A helical protein surface poses an awkward chemical problem when greasy side chains sit among charged and polar ones. A binder gains by covering the former, but any polar group it buries along the way needs a partner to replace the water it loses. The surface here belongs to a lysozyme inhibitor LprI-like N-terminal domain-containing protein from the Burkholderia cepacia complex, and the binder is a 116-residue nanobody.

The target sequence: MQDAACEHALFDLNRYYQKLRRKMPAHSAATLVRAQRAWVAFRDATAPLVGEDGRVDLIGARIATMKRLSETAGNK

The starting nanobody: QVQLVESGGGLVQPGGRLRLSCAASGFTSSPNMRQWYRQSPGTERELVAAIAYSGSRTDYGDSVKGRFTISRDNAKTTVYLEMNSLKPEDTATYYCSAVEGMQQYWGRGTQVTVSS

Folding the sequences together gives this model.
Amino acid sequence: MQDAACEHALFDLNRYYQKLRRKMPAHSAATLVRAQRAWVAFRDATAPLVGEDGRVDLIGARIATMKRLSETAGNK
Amino acid sequence: QVQLVESGGGLVQPGGRLRLSCAASGFTSSPNMRQWYRQSPGTERELVAAIAYSGSRTDYGDSVKGRFTISRDNAKTTVYLEMNSLKPEDTATYYCSAVEGMQQYWGRGTQVTVSS
């Protein structure tokens, strides 16, 4: 994957994911790790169905999920 | 098997500078990003710097912004951290990290001590 938009999206996703993982209690962090592994499998299975823009959108949707989880994790 | 090896740590006076290196091997594909973290006793690891595969995007911790620079040489699979204007607060074990396929890998760390 050499596209600049996808590279930047993956960079951002990883930053949000790691930040959230470190903030969570151990059991929630373990759940997040399992969820992210499932998402990677979903992304890989979906990749043949989407074009380059679709791959960026998929990552963007996951970033939005991470941001939402970060907001609610801080409230609990 | 993935390996990350840090080097370049040491003892330095306040205001000094150091350059850390982290050589990587064993990746099945090019890592998406490389990172430097640091940890002082009694604290959690904190991000120091991150760089995308192409080098086109970087991120820095607030406390090091403007003083530290991350760079990478993909031909050598090596990432660098140039540390300038070092302060006693920068004293920590510095860990290099790489991300490939959402998996995060860590080096063993190198000690940086800033003291008069």

Residues are numbered sequentially along each chain, without an antibody numbering scheme. Every structure, gain, loss and tie described here is a computational estimate, not a measurement.

Each variant is built on the working design, the best so far, and compared with it. Substitutions always refer to the nanobody. At first the working design is the starting sequence, which has no reliable modelled position on the target.

The M33→L/S56→N/V99→L variant looks, in the model, like a worse binder than the working design. It touches all three binding loops, putting branched leucine in place of a flexible CDR1 methionine, an amide in place of a CDR2 hydroxyl, and a longer side chain in CDR3. No dependable binding mode emerges, so contacts cannot assign the blame.

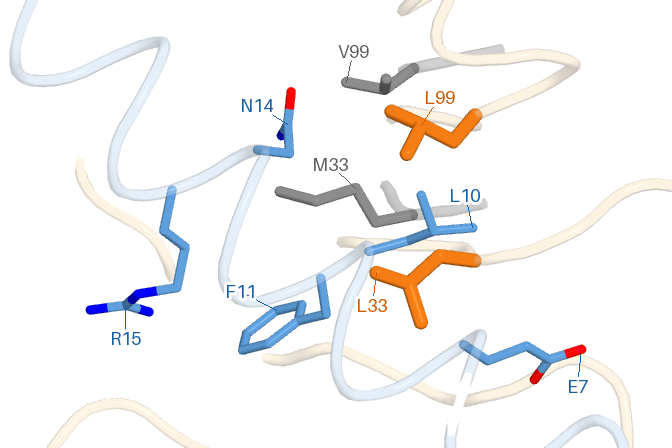
M33→L and V99→L, with old side chains in gray, new ones in orange, and target residues E7, L10, F11, N14 and R15 in blue. Here and below, any dashes link polar atoms that lie close in one sampled model; a bond that most other predictions lack is treated as absent in the text.

The binder with A52→L/S54→E/S56→F is predicted to bind less avidly than the working design. Three small CDR2 residues give way to two bulky hydrophobes and an acid. Crowding or the new charge could be responsible, but the placement remains too uncertain to tell.

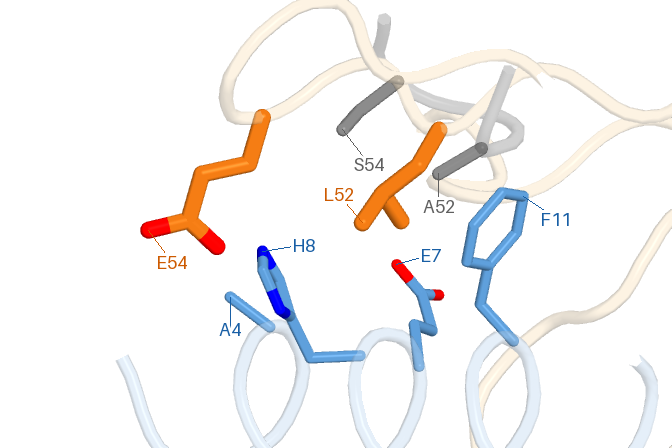
A52→L and S54→E, shown with target A4, E7, H8 and F11.

For D59→S, the predicted result is a setback. This lone substitution trades a CDR2 carboxylate for a short, neutral hydroxyl. There are no trustworthy contacts to compare, though the result suggests that the aspartate's charge or reach is useful.

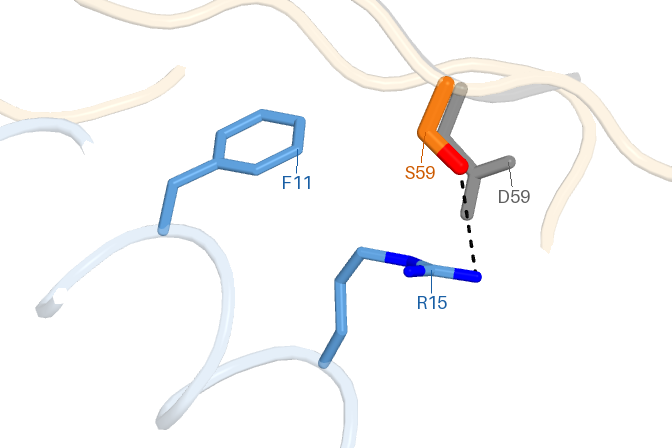
D59→S, shown with target F11 and R15.

The M33→S/S54→T/M102→F variant is modelled as about equal to the working design, and is not kept. It shortens a CDR1 side chain, adds a methyl group in CDR2 and puts an aromatic ring in CDR3, without settling on the target. A tie for the group says little about its members, whose effects could be small or could cancel.

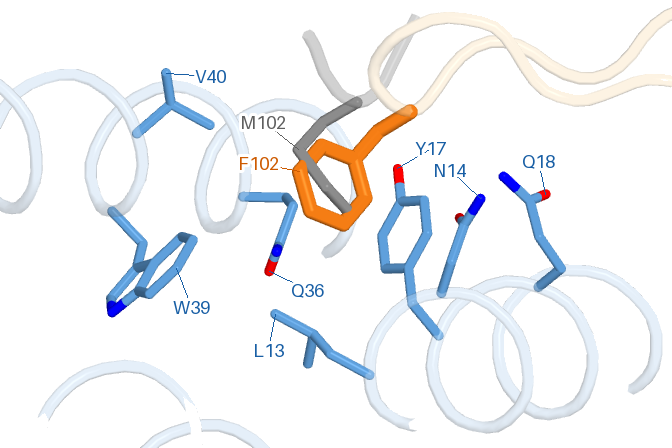
M102→F, shown with target residues including L13, Y17, W39 and V40.

With A50→Y, the nanobody is expected to bind less avidly than the working design. A methyl group at the start of CDR2 becomes a large phenol. Lack of room is a plausible cause, although there is no firm binding mode in which to check it.

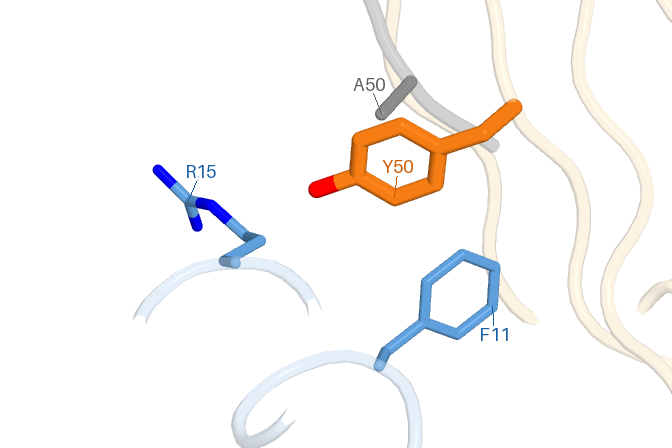
A50→Y, shown with target F11 and R15.

The forecast for A52→F/S54→K/G101→W is a step backward. Two aromatic rings and a positive charge arrive together, and CDR3 gives up a glycine, which allows backbone shapes that other residues resist. The complex stays ill defined, and these effects cannot be separated.

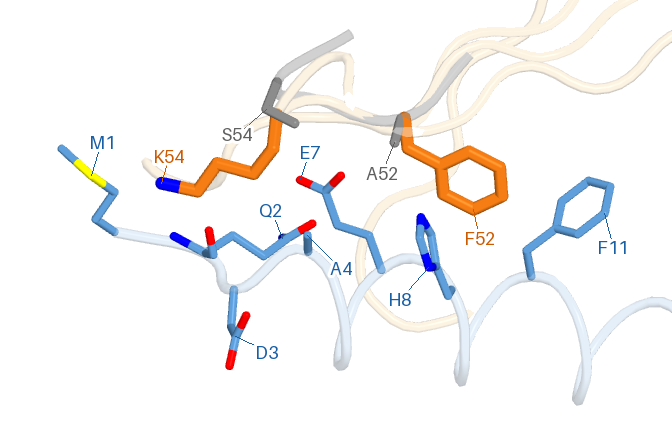
A52→F and S54→K, with the old binder laid onto the new pose, shown with target residues including A4, E7, H8 and F11.

The S54→Y/S56→T/R57→I variant looks weaker than the working design in the prediction. CDR2 gains a ring and two branched side chains while losing a positive charge. The greasier loop finds no convincing place on the target, leaving the loss unexplained.

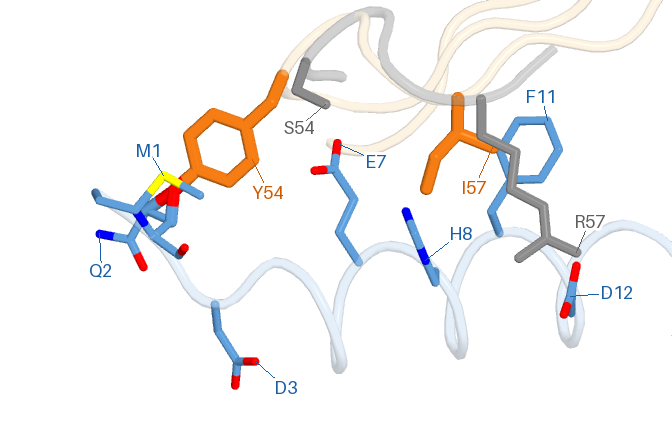
R57→I and S54→Y, shown with target residues including E7, H8, F11 and D12.

The binder with R57→L alone should, by computation, bind less avidly than the working design. Leucine keeps some of arginine's hydrocarbon character but lacks its long reach and flat, charged tip. Contacts are again unavailable, but a branched aliphatic residue seems a poor replacement here.

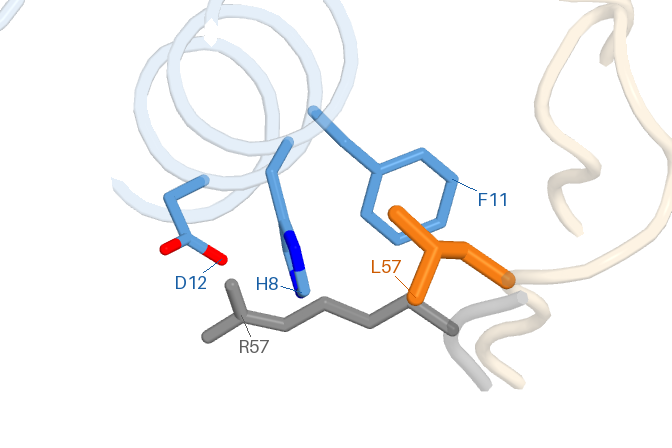
R57→L, shown with target H8, F11 and D12.

For A52→M, the predicted change is neutral. Where the alanine had no assignable partners, the CDR2 methionine lies against target E7, H8 and F11. Its flexible chain may adapt well to that surface, but having identifiable contacts does not amount to an advantage, and A52 stays.

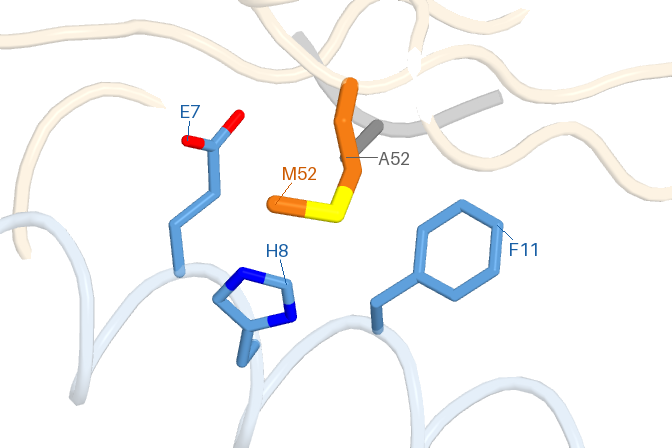
A52→M, shown with target E7, H8 and F11.

The G101→L/Q103→K/Q104→Y variant is predicted to be neither better nor worse than the working design. In this previously unplaced CDR3, Y104 hydrogen bonds to target N14 and Q18 and rests against the latter. L101 only grazes target V40 and R43, while K103 finds no lasting partner. Tyrosine's hydroxyl suits those amides, but the set brings no net gain and is dropped.

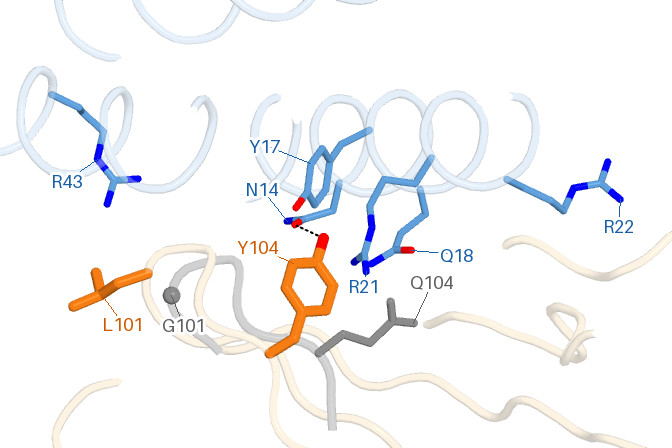
Q104→Y and G101→L, shown with target residues including N14, Y17, Q18 and R43.

With A50→L, binding is expected to be less avid than in the working design. Leucine is smaller than the tyrosine tried here and has no hydroxyl, so polarity is unlikely to be the shared problem. Size is a better guess, though no reliable structure confirms it.

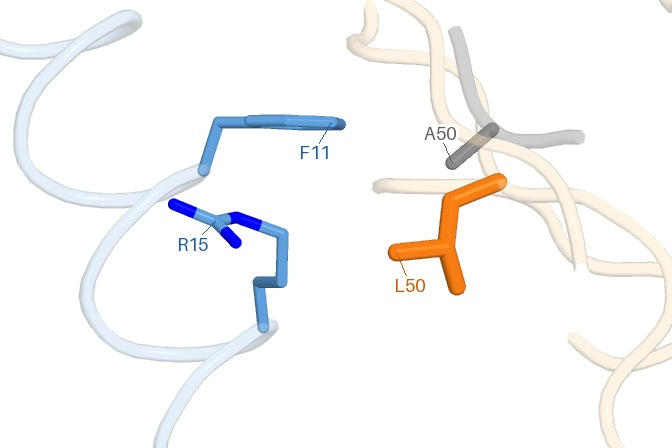
A50→L, shown with target F11 and R15.

The computed verdict on S54→K is no real change. A long, positively charged side chain replaces a CDR2 serine, and the nanobody remains unplaced. Since lysine is tolerated alone, the earlier loss with A52→F/S54→K/G101→W more likely involves the aromatic substitutions. S54 is retained.

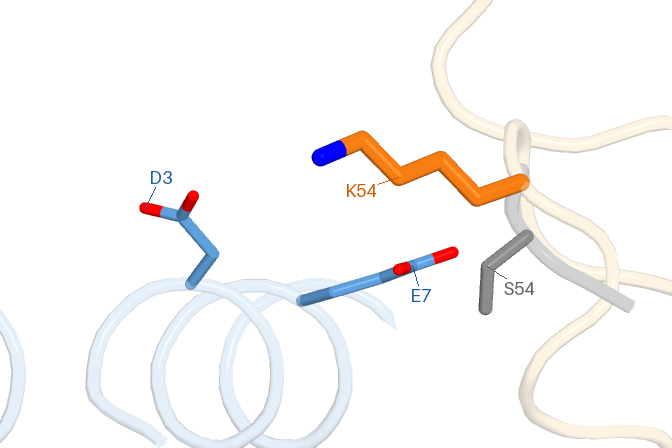
S54→K, shown with target D3 and E7.

The A50→V variant is modelled as a poorer binder than the working design. Valine adds just two methyl groups to alanine, and still yields no clear binding mode. With tyrosine, leucine and valine all disfavored, this position appears to have very little spare room.

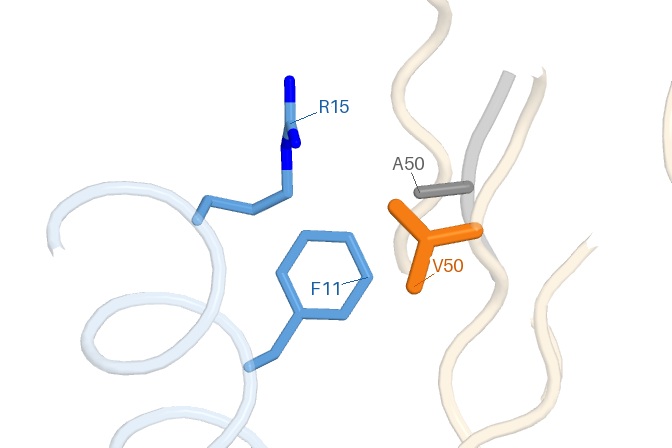
A50→V, shown with target F11 and R15.

The binder with Y53→D is predicted to bind about as avidly as the working design. Swapping a CDR2 ring for a short acid is chemically drastic, so the tie hints that this side chain contributes little in the starting design. Neither version has dependable contacts, and the tyrosine stays.

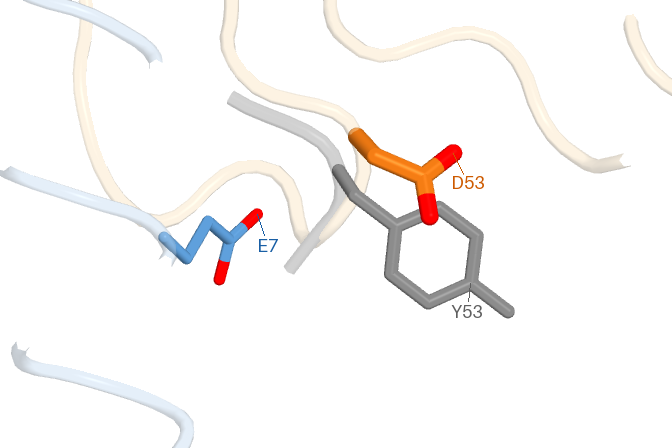
Y53→D, shown with target E7.

For M102→F on its own, the prediction is a large improvement. The methionine had no definable contacts, whereas the CDR3 phenylalanine nestles among target L10, L13, N14, Y17, Q36, W39 and V40. These come from two helical stretches and form a largely hydrophobic pocket. A rigid, flat ring probably fills it better than a flexible thioether, anchoring the whole nanobody.

This variant becomes the working design. The same substitution was part of the neutral M33→S/S54→T/M102→F, so its companions there apparently masked the benefit.

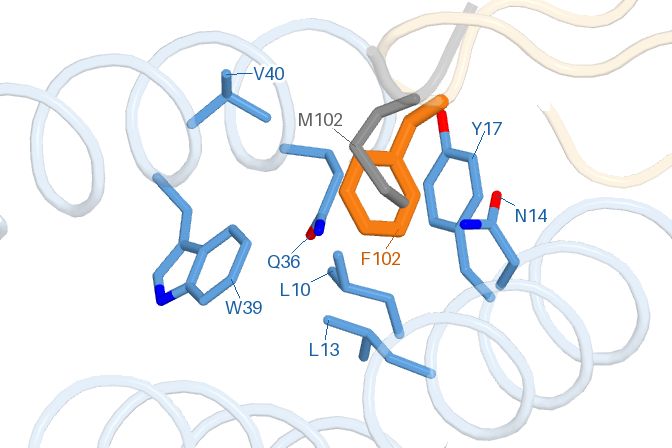
M102→F, shown with target L10, L13, N14, Y17, Q36, W39 and V40.

The S56→D/T58→D/F102→T variant looks far worse than the new working design in the model. Beforehand, S56 hydrogen bonds to target E7 and H8, T58 brushes target F11, and F102 occupies the pocket. Afterward, the nanobody has no reliable placement at all. Small, polar threonine is unlikely to fill the space the ring leaves, and an aspartate at 56 could repel target E7. Both may contribute, and the working design stands.

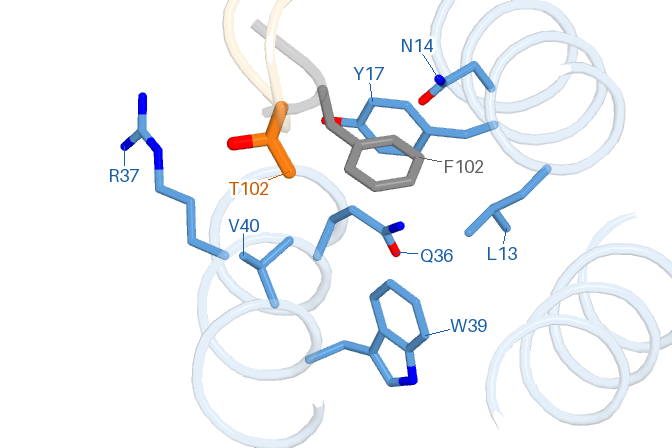
F102→T, shown with target residues including L13, Y17, W39 and V40.

With M33→S, the nanobody is expected to bind less avidly than the working design. The CDR1 methionine lies across target F11, N14 and R15, while serine only skims F11 and N14. Nanobody Q35 and Y37 also lose their hydrogen bonds to target Q18.

Some contacts are gained: the backbones of Y53 and F102 bond to target E7 and Q18 respectively, and V99 meets target N14. They evidently fall short of compensating, so M33 stays. Its loss may also be what masked the phenylalanine earlier.

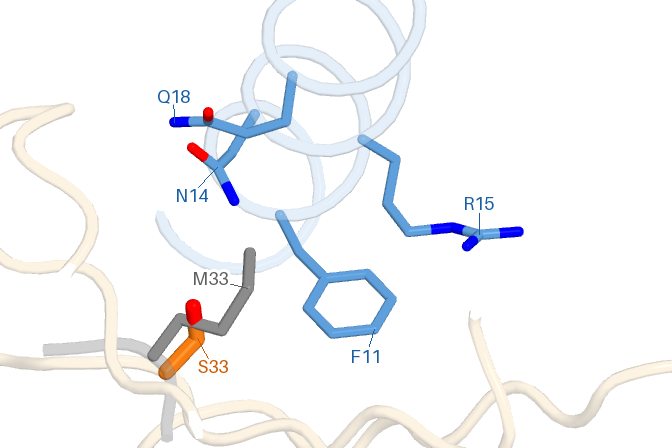
M33→S, shown with target F11, N14, R15 and Q18.

For R57→Y/E100→L/Q103→E, the predicted result is an improvement. In CDR2, arginine lay against target H8 and F11 and formed a salt bridge with target D12. Tyrosine gives up that bridge but covers E7 as well as H8 and F11. Its flat ring may stand in for arginine's flat tip in a way that leucine could not, although leucine was tried in a different background.

In CDR3, glutamine 103 made only glancing contact with target R37, whereas glutamate forms a salt bridge with it. Position 100 has no steady target contact as either residue. Elsewhere, the backbones of Y53 and G101 gain hydrogen bonds to target E7 and N14 respectively, while S56 loses its bonds to target E7 and H8. No single substitution can take the credit, and all three are carried forward.

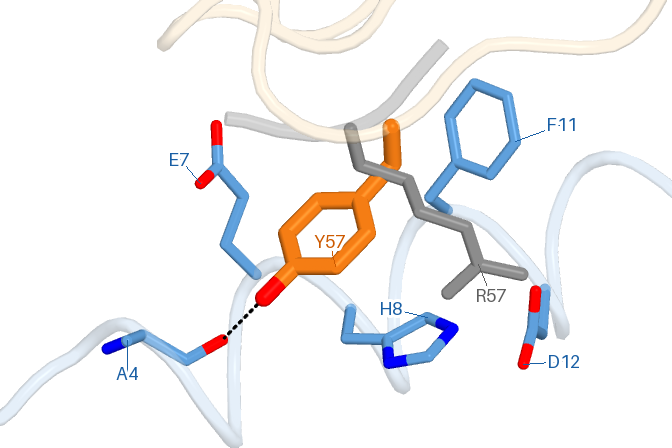
R57→Y, shown with target A4, E7, H8, F11 and D12.

The best design overall is therefore the starting nanobody with R57→Y/E100→L/M102→F/Q103→E. It is predicted to bind far better than the start, with moderate confidence in the modelled interface.

Its sequence: QVQLVESGGGLVQPGGRLRLSCAASGFTSSPNMRQWYRQSPGTERELVAAIAYSGSYTDYGDSVKGRFTISRDNAKTTVYLEMNSLKPEDTATYYCSAVLGFEQYWGRGTQVTVSS

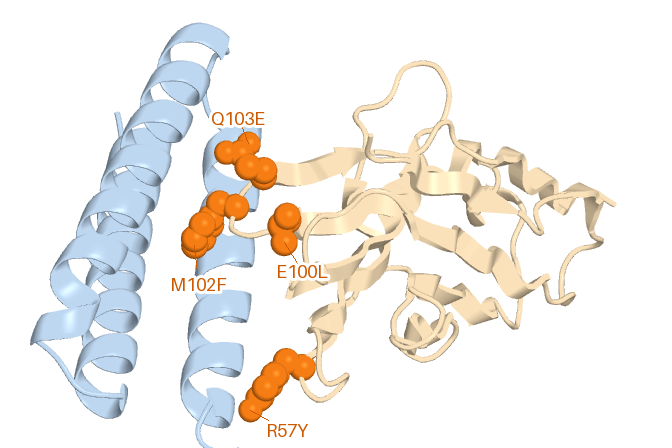
The whole final complex, with the target in pale blue, the nanobody in pale orange, and side chains that differ from the start as orange spheres.

Above all, the predictions favor phenylalanine at nanobody position 102, seated in the pocket lined by target L10, L13, Y17, W39 and V40. A second hydrophobic patch centers on target F11, which the nanobody surrounds with M33, A50, A52, Y57 and D59. Here the models prefer a long, flexible side chain at 33 and alanine at 50. Position 52 tolerates methionine, and tyrosine at 57 is supported as part of a group.

Around these patches, the favored design supplies polar partners. Nanobody D59 pairs with target R15 and E103 with target R37, though the value of the latter bridge is never isolated. Nanobody Q35 and framework Y37 hydrogen bond to target Q18, while S54 and the backbone of Y53 engage target E7. The backbone of G101 bonds to target N14.

The predictions argue against enlarging position 50, shrinking 33 to serine, removing the acid at 59 or putting leucine at 57. Trading the ring at 102 for a small polar residue while adding acids to CDR2 fares especially badly. What this target appears to want is a well-filled aromatic pocket, a snug fit around F11 and complementary charges at the edges.